# Shaping a minibinder for an antiporter regulatory subunit

An isoleucine on one strand of this target offers a binder both a backbone to hydrogen-bond with and a greasy side chain to rest against. The target is a cation:proton antiporter regulatory subunit from Bacillaceae, or possibly one domain of it.

Target sequence: MAFSDLIIEGCKVEKGAKSIGRTLGELAVRQNYDVTVIAIIKHNQDKLLNPGADALIEENDTLVLSGERNHLKKLSHQFL

Starting binder, 75 residues: SDKELREKVKSIIREAIRALEQGEPSIEPAEEALEIAAAYKFLKSGRKTIDLGPFKNASIKELKEILEEFLKELD

This is the structural model for those sequences.
């Protein structure tokens, strides 16, 4: 039985990222990329586990993502 | 606080294990608990990547064993 490339990875929201100022719901990352945002490390280091659709993405947040490695790369390239 | 977050993760894992033991038809709660537990370990370890491959095709018995190991590690 083949193992998949399913991972959890942290992706920092860098200056200039297109996701800044949008909510998780507005990005619809699960629907569009088959990736789950399972936690957010806020820029002040607060940790939000299992954030809701209204969670806001801000500069220097770290999104903790679950999904296939290639899907995570695509999401990161396009929005982070 | 970190202690409150850890206790919440433990509670989620315990509920998922109980659901598996009671024969609940969906394994989605167990899979979700596993992702949350792995995310918590990611947050505490400072590592950049955690491999979730071992649970993708896991049987109900294997999922329960994995969740029990995570619970033990959180103690």
């Amino acid at each position: 039985m083949a193992f998949s490339d399913l991972i959890i990875e942290g992706c920092k929201v860098e200056k200039g990222a297109k996701s800044i100022g949008r909510t998780l719901g507005e990005l619809a990352v699960r629907q569009n990329y088959d990736v789950t945002v399972i936690a957010i490390i806020k820029h002040n280091q607060d940790k939000l586990l299992n954030p809701g659709a209204d969670a806001l993405i801000e500069e220097n947040d770290t999104l903790v993502l679950s999904g296939e490695r290639n899907h995570l790369k695509k999401l990161s390239h396009q929005f982070l | 606080s970190d202690k409150e977050l850890r206790e919440k993760v433990k509670s989620i894992i315990r509920e998922a294990i109980r659901a598996l033991e009671q024969g609940e038809p969906s394994i989605e709660p167990a899979e979700e608990a596993l992702e949350i537990a792995a995310a918590y370990k990611f947050l505490k370890s400072g590592r950049k990547t955690i491999d979730l491959g071992p649970f993708k095709n896991a049987s109900i018995k294997e999922l329960k064993e994995i969740l029990e190991e995570f619970l033990k590690e959180l103690d």

That isoleucine is target I8. The binder meets the site with its first two helices and the loop that follows them. Below, target residues are always labelled as such, and all others belong to the binder. Every structure and outcome here is a computed estimate that only experiments could confirm.

## Candidate 1

In helix 2, F42 rests against target I8, E9 and V64. Does F42→M undermine what the starting design already does well?

Prediction: No, it keeps pace, and the start remains the running best. Methionine retains target I8 and V64 but loses target E9, while K48 gains a backbone hydrogen bond with target G10. A flexible hydrophobic chain seems an adequate substitute for the ring.

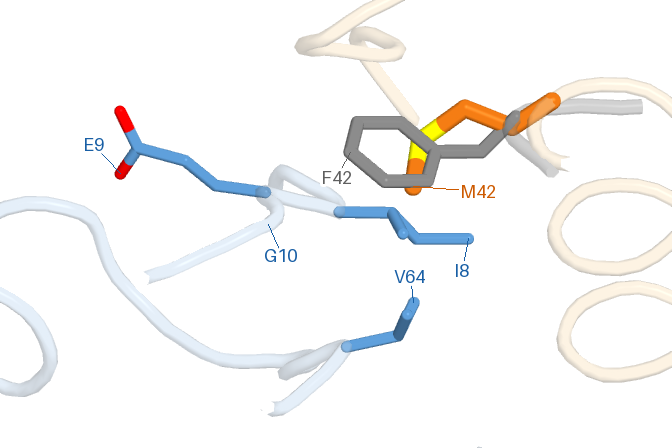
F42→M beside target I8, E9, G10 and V64, with the old side chain gray, the new one orange and target residues blue. Here and below, any dashes link polar atoms that lie close in one sampled model; only those that persist from model to model count as bonds in the text.

## Candidate 2

Next door, L43 lies against target I41 and K47. Does L43→I compromise binding relative to the running best?

Prediction: No, it matches it, and the change is not kept. Isoleucine reaches the same partners, suggesting that this spot accepts either branching pattern.

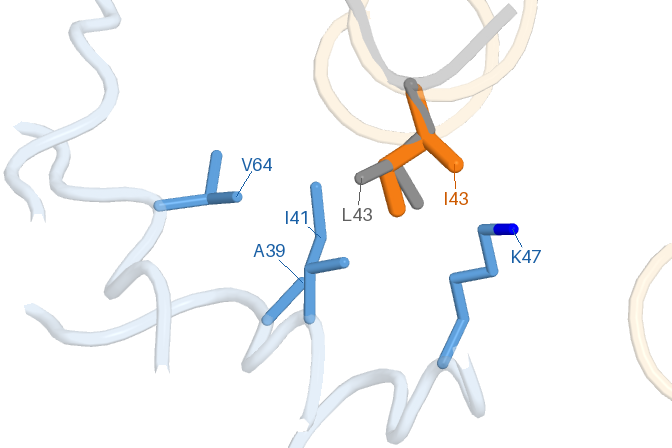
L43→I with target A39, I41, K47 and V64.

## Candidate 3

The loop residue I50 hydrogen-bonds to target I8, backbone to backbone, while E65 in helix 3 has no lasting target contact. Do I50→V and E65→K reduce binding?

Prediction: No, binding roughly holds, and the running best stays. The candidate's placement on the target is uncertain, however, so the tie says little about either change.

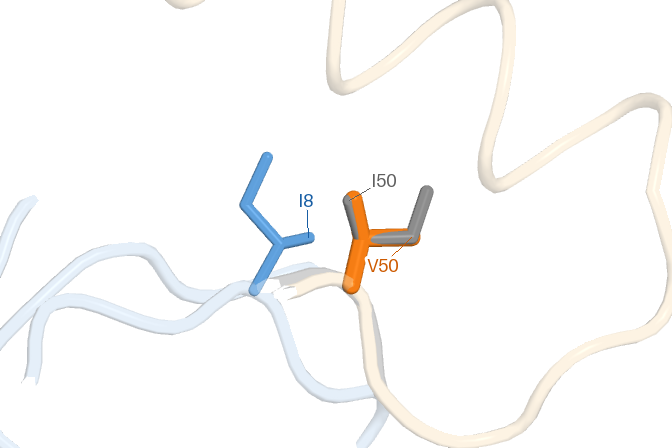
I50→V next to target I8.

## Candidate 4

L5 in helix 1 leans on target L49, and A38 in helix 2 grazes target I8. After L5→V and A38→V, how well does this binder bind?

Prediction: Probably less well than before, so both are dropped. No reliable bound arrangement emerges. Valine branches close to the backbone and suits helices less than leucine or alanine, so either change could be responsible.

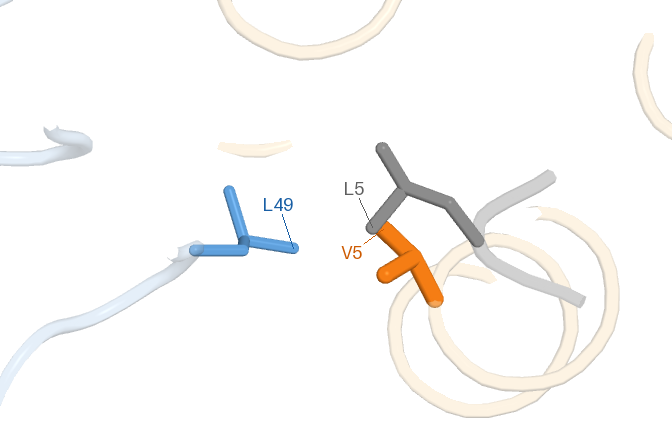
L5→V near target L49.

## Candidate 5

E35 in helix 2 hydrogen-bonds to target S66, and N57 in the loop makes no consistent contact. Do E35→F and N57→W leave binding intact?

Prediction: No, they impair it and are discarded. The new side chains cannot be placed with confidence. Phenylalanine cannot supply glutamate's hydrogen bond, a plausible cost, though the bulky tryptophan may also contribute.

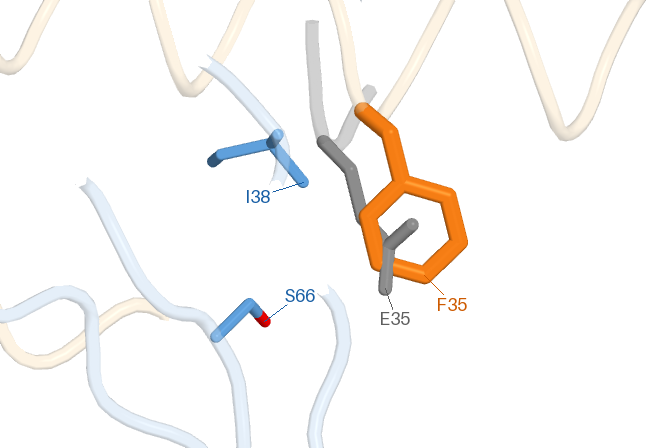
E35→F with target I38 and S66.

## Candidate 6

In the loop, T49 sits against target I7, and G53 only brushes target L6. Could T49→E and G53→M weaken the interaction?

Prediction: Unlikely; they should strengthen it, and this becomes the running best. E49 forms a salt bridge with target R69, despite lying near the like-charged target E9. M53 settles against target D5 and L6, supplying a side chain where glycine had none. Either the charge pairing or the added packing could explain the gain.

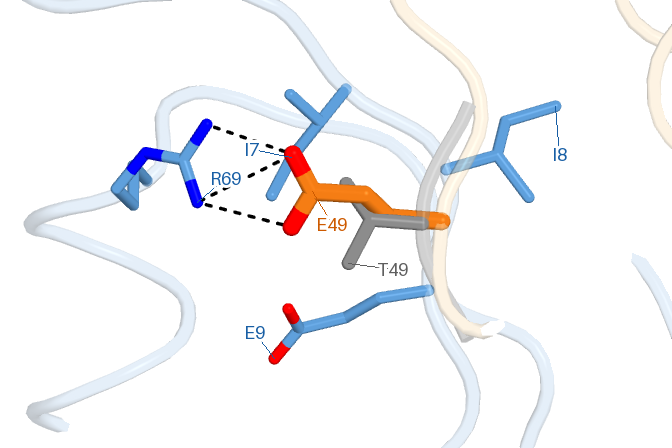
T49→E among target I7, I8, E9 and R69.

## Candidate 7

The loop's D51 makes only glancing contact with target L6 and I7. Does D51→I undermine what the running best does well?

Prediction: Yes, it undermines it, so D51 stays. Isoleucine merely grazes target L6. L5 gains contact with target K47 and A38 with target I8, but I36 loses target I38 and L52 loses target I8. The extra hydrophobic surface seems to find little use while disturbing packing elsewhere.

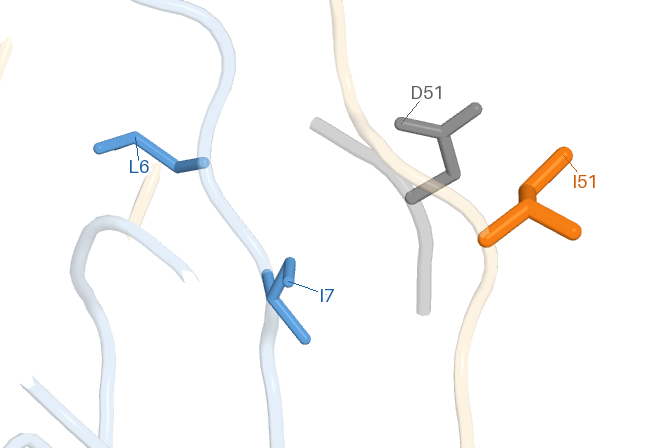
D51→I alongside target L6 and I7.

## Candidate 8

In helix 2, E32 just reaches target N50, and E35 hydrogen-bonds to target S66. Do E32→P and E35→N compromise binding?

Prediction: Yes, severely, and neither is kept. The model finds no dependable fit. Proline may distort the helix, and the shorter asparagine may fall short of target S66, but their effects cannot be separated.

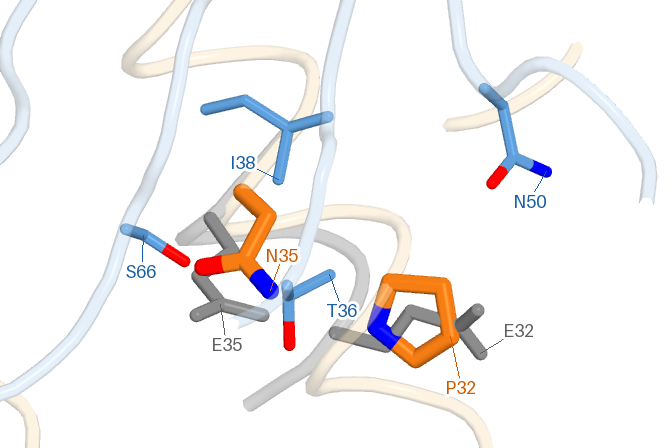
E32→P and E35→N with target T36, I38, N50 and S66.

## Candidate 9

I50 still pairs its backbone with that of target I8. Does I50→V, made alone, reduce binding?

Prediction: Yes, it reduces it, so I50 stays. The backbone bond survives, but I36 loses contact with target I38. Isoleucine's extra carbon may help seat the loop against the rest of the binder, although the uncertain tie in candidate 3 suggests that the cost depends on context.

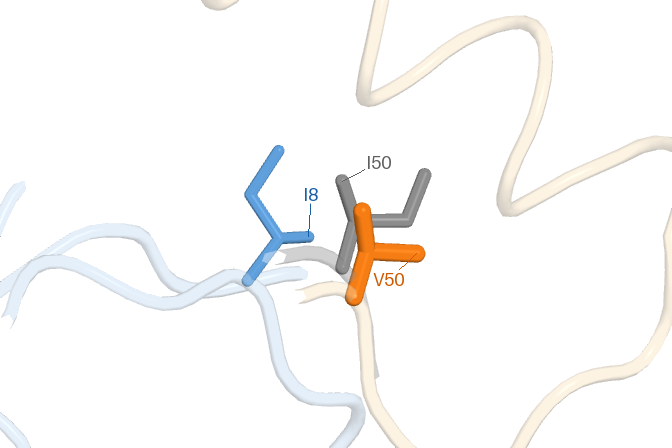
I50→V beside target I8.

## Candidate 10

F42 now covers target I8, E9, G10 and V64, while L43 meets target A39, I41 and K47. After F42→M and L43→I, how well does this binder bind?

Prediction: Probably about as well as before, leaving the running best in place. M42 keeps only target I8 and V64, and I43 loses target A39. Meanwhile L5 reaches target K47 and K48 forms a backbone bond with target G10, which may offset those losses.

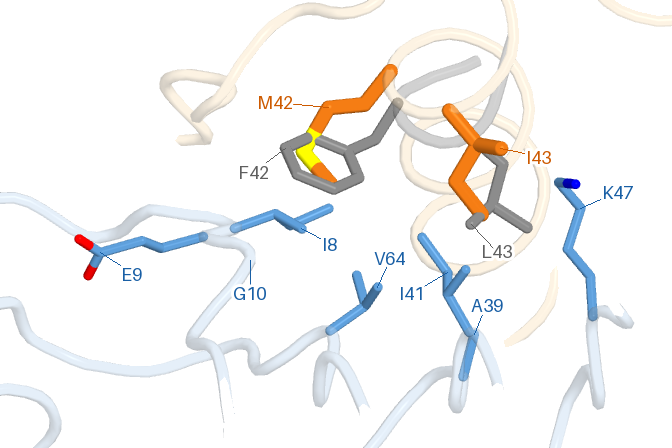
F42→M and L43→I with target I8, E9, G10, A39, I41, K47 and V64.

## Candidate 11

E32 in helix 2 has only a faint contact with target N50. Does E32→H leave binding intact?

Prediction: Yes, and it improves it, giving a new running best. Histidine hydrogen-bonds to target N50, although L5 slips off target L49. The ring can donate or accept a hydrogen bond, which suits an asparagine amide and probably accounts for the gain.

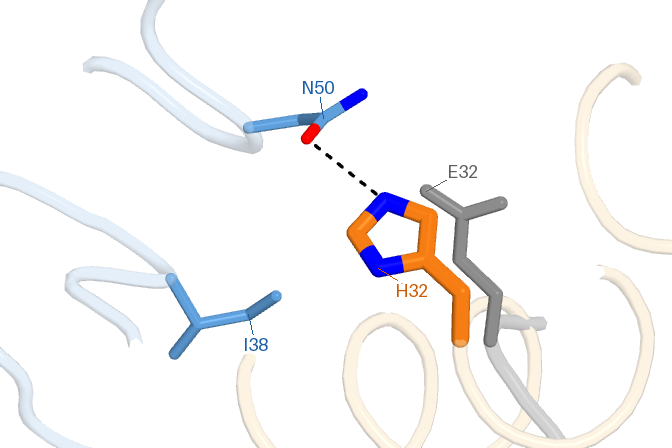
E32→H near target I38 and N50.

## Candidate 12

In the loop, L52 forms a backbone hydrogen bond with target L6 and nestles against target L6, I7 and I8. K56 also rests on target L6. Could L52→F and K56→Y weaken the interaction?

Prediction: Yes, they likely weaken it greatly, and both are dropped. No convincing placement is found. The rings may crowd a stretch where the backbones must lie close, though neither change is tested alone.

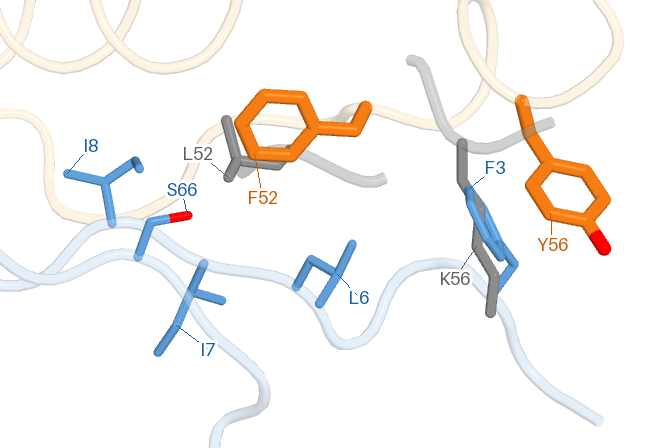
L52→F and K56→Y with target F3, L6, I7, I8 and S66.

## Candidate 13

K44 in helix 2 has no persistent contact with the target. Does K44→M undermine what the running best does well?

Prediction: No, it builds on it and becomes the running best. Methionine lies against target K47, D2 gains a salt bridge with that same lysine, and L5 returns to target L49, while E49 stops packing against target E9. Replacing a positive charge with a hydrophobic chain probably makes this region more welcoming to the target's lysine.

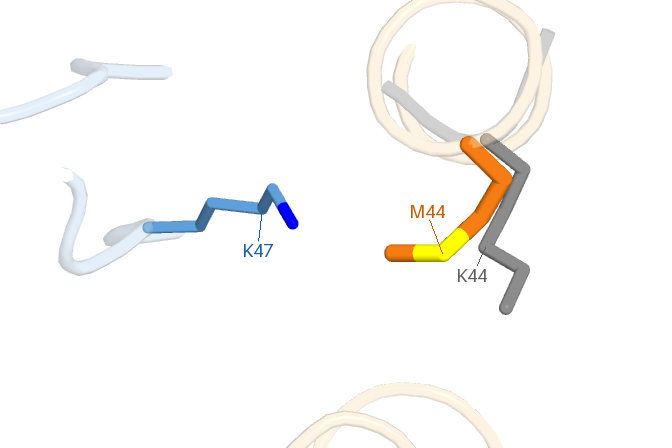
K44→M beside target K47.

## Candidate 14

F42 spans target I8, E9, G10 and V64, and I50 bonds to the backbone of target I8. Do F42→T and I50→V compromise binding?

Prediction: Yes, heavily, so neither is carried forward. The bound arrangement is uncertain. Small, polar threonine probably cannot cover the patch as phenylalanine or methionine does, but I50→V has already carried a predicted cost by itself.

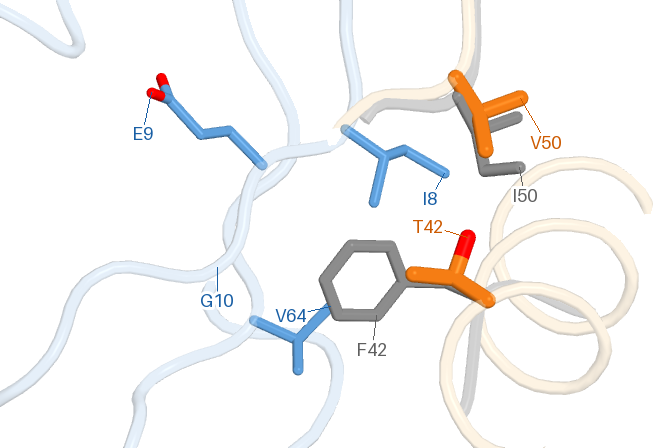
F42→T and I50→V with target I8, E9, G10 and V64.

## Candidate 15

With H32 and M44 now in place, I50 retains its backbone bond to target I8. Does I50→V alone reduce binding in this setting?

Prediction: Yes, it reduces it sharply, and I50 stays. Valine keeps the bond and even packs against target I8, and E49 gains target I7, but M53 loses target L6. These shifts do not explain so large a drop. They also mean that candidate 14 cannot be blamed on threonine alone.

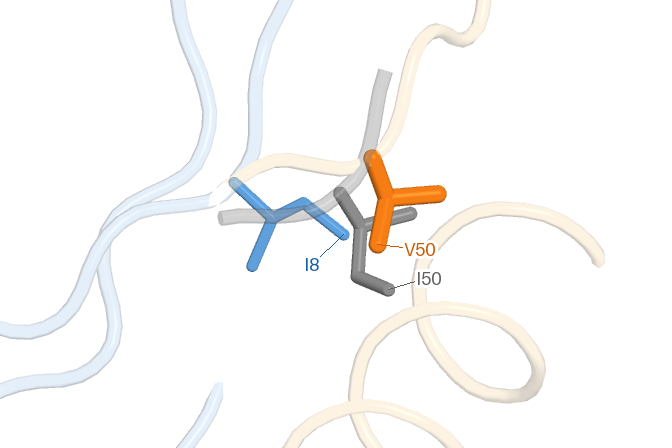
I50→V against target I8.

## Candidate 16

In the loop, K48 skims target I8, E9 and G10, while M53 rests on target D5 and L6. After K48→E and M53→E, how well does this binder bind?

Prediction: Probably much less well than before, and both are rejected. E48 only brushes target I8, and E53 only target S4. E49 gains target I7, but D2 loses its salt bridge to target K47. Lost methionine packing and added negative charge near target D5 and E9 are both plausible causes.

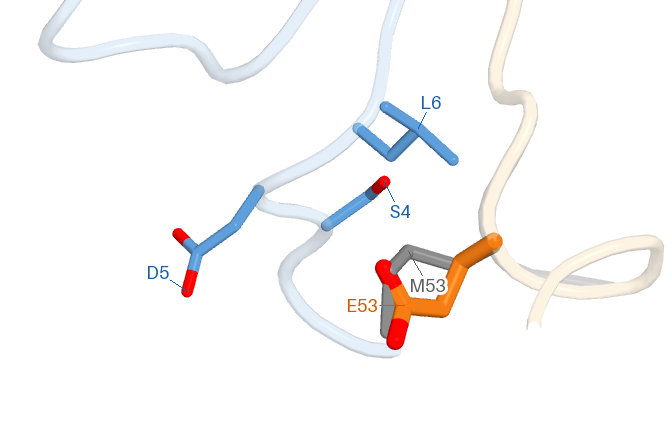
M53→E near target S4, D5 and L6.

## Candidate 17

In helix 2, I36 contacts target I38, L49 and N50, while A38 lightly touches target I8. Do I36→V and A38→L leave binding intact?

Prediction: Yes, and they improve it, so both enter the running best. V36 keeps the same partners, and L38 still only grazes target I8. R47 now lies against target I41, though near the like-charged target K47. E49 gains target I7, and L5 loses target L49. A subtle reseating of the helix may be the reason, but the contacts credit neither change clearly.

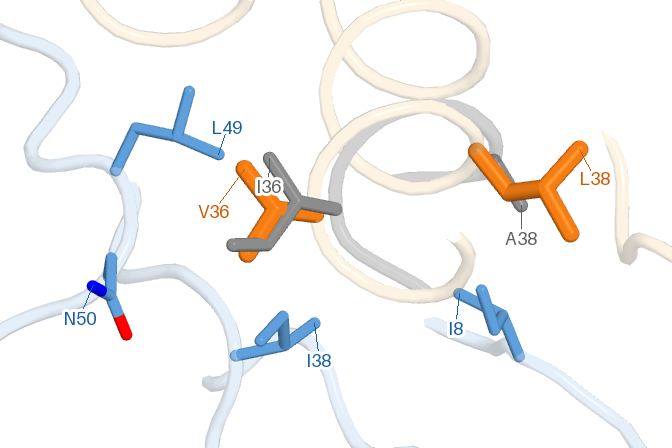
I36→V and A38→L with target I8, I38, L49 and N50.

## Candidate 18

In this new setting, F42 contacts target I8, E9, G10 and V64, and L43 contacts target I41 and K47. Could F42→M and L43→I weaken the interaction?

Prediction: Unlikely; it should stay similar, and the running best stands. M42 gives up only target G10, which K48 picks up through a backbone bond, and I43 keeps leucine's partners. L5 and I12 gain target L49, while V36 loses target N50 and R47 moves away from target I41 and K47. The exchanges appear to balance.

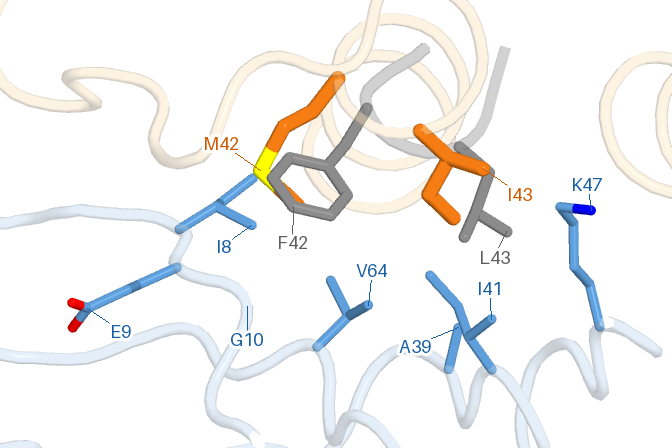
F42→M and L43→I among target I8, E9, G10, A39, I41, K47 and V64.

## Candidate 19

L5 in helix 1 now lies against target K47. Does L5→A undermine what the running best does well?

Prediction: Yes, it undermines it badly, so L5 stays. Alanine only grazes target L49, the salt bridge from D2 to target K47 disappears, and R47 leaves target I41. Leucine's length probably supports this edge of the interface, which would also fit the decline with valine in candidate 4.

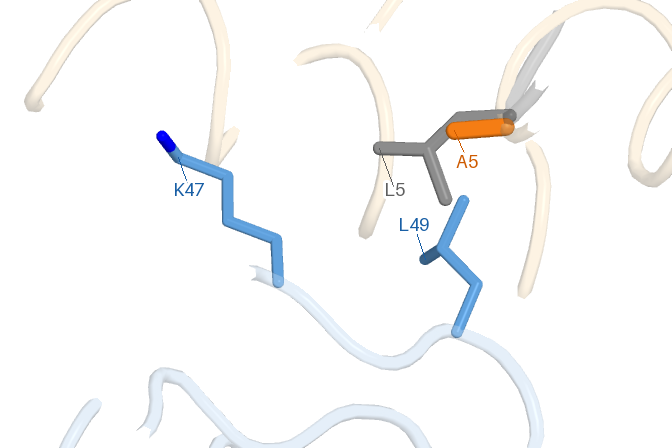
L5→A with target K47 and L49.

## What this target wants from a binder

The best design overall is candidate 17, carrying E32→H, I36→V, A38→L, K44→M, T49→E and G53→M. It is predicted to bind far better than the start, with a confidently modelled interface.

Final sequence: SDKELREKVKSIIREAIRALEQGEPSIEPAEHALEVALAYKFLMSGRKEIDLMPFKNASIKELKEILEEFLKELD

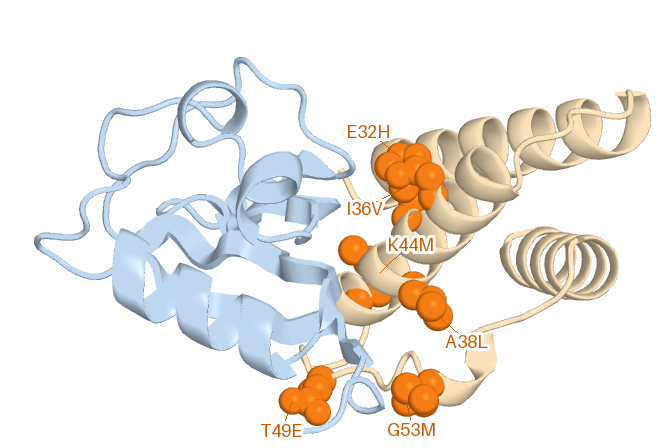
The final complex, with the target pale blue, the binder pale orange and side chains that differ from the start as orange spheres.

The predictions favor a loop that pairs with the target's strand, with I50 and L52 bonding to the backbones of target I8 and L6. Isoleucine is preferred to valine at 50, even though that bond involves no side chain. Glutamate at 49, facing target R69, and methionine at 53, covering target L6, are favored as a pair.

Along helix 2, they favor hydrophobic side chains over target I8, I38, I41 and V64: phenylalanine or methionine at 42, leucine or isoleucine at 43, and V36 together with L38, beside the unchanged A39. Hydrogen-bonding side chains suit the polar spots, with H32 meeting target N50 and E35 meeting target S66. Target K47 is best served by hydrophobic neighbors, L5 and M44, with D2 supplying an opposite charge.

The predictions disfavor shortening L5 or I50, or putting isoleucine at 51. On the less certain evidence of paired changes, they also argue against proline at 32, replacing E35, aromatic rings at 52 and 56, and glutamates at 48 and 53.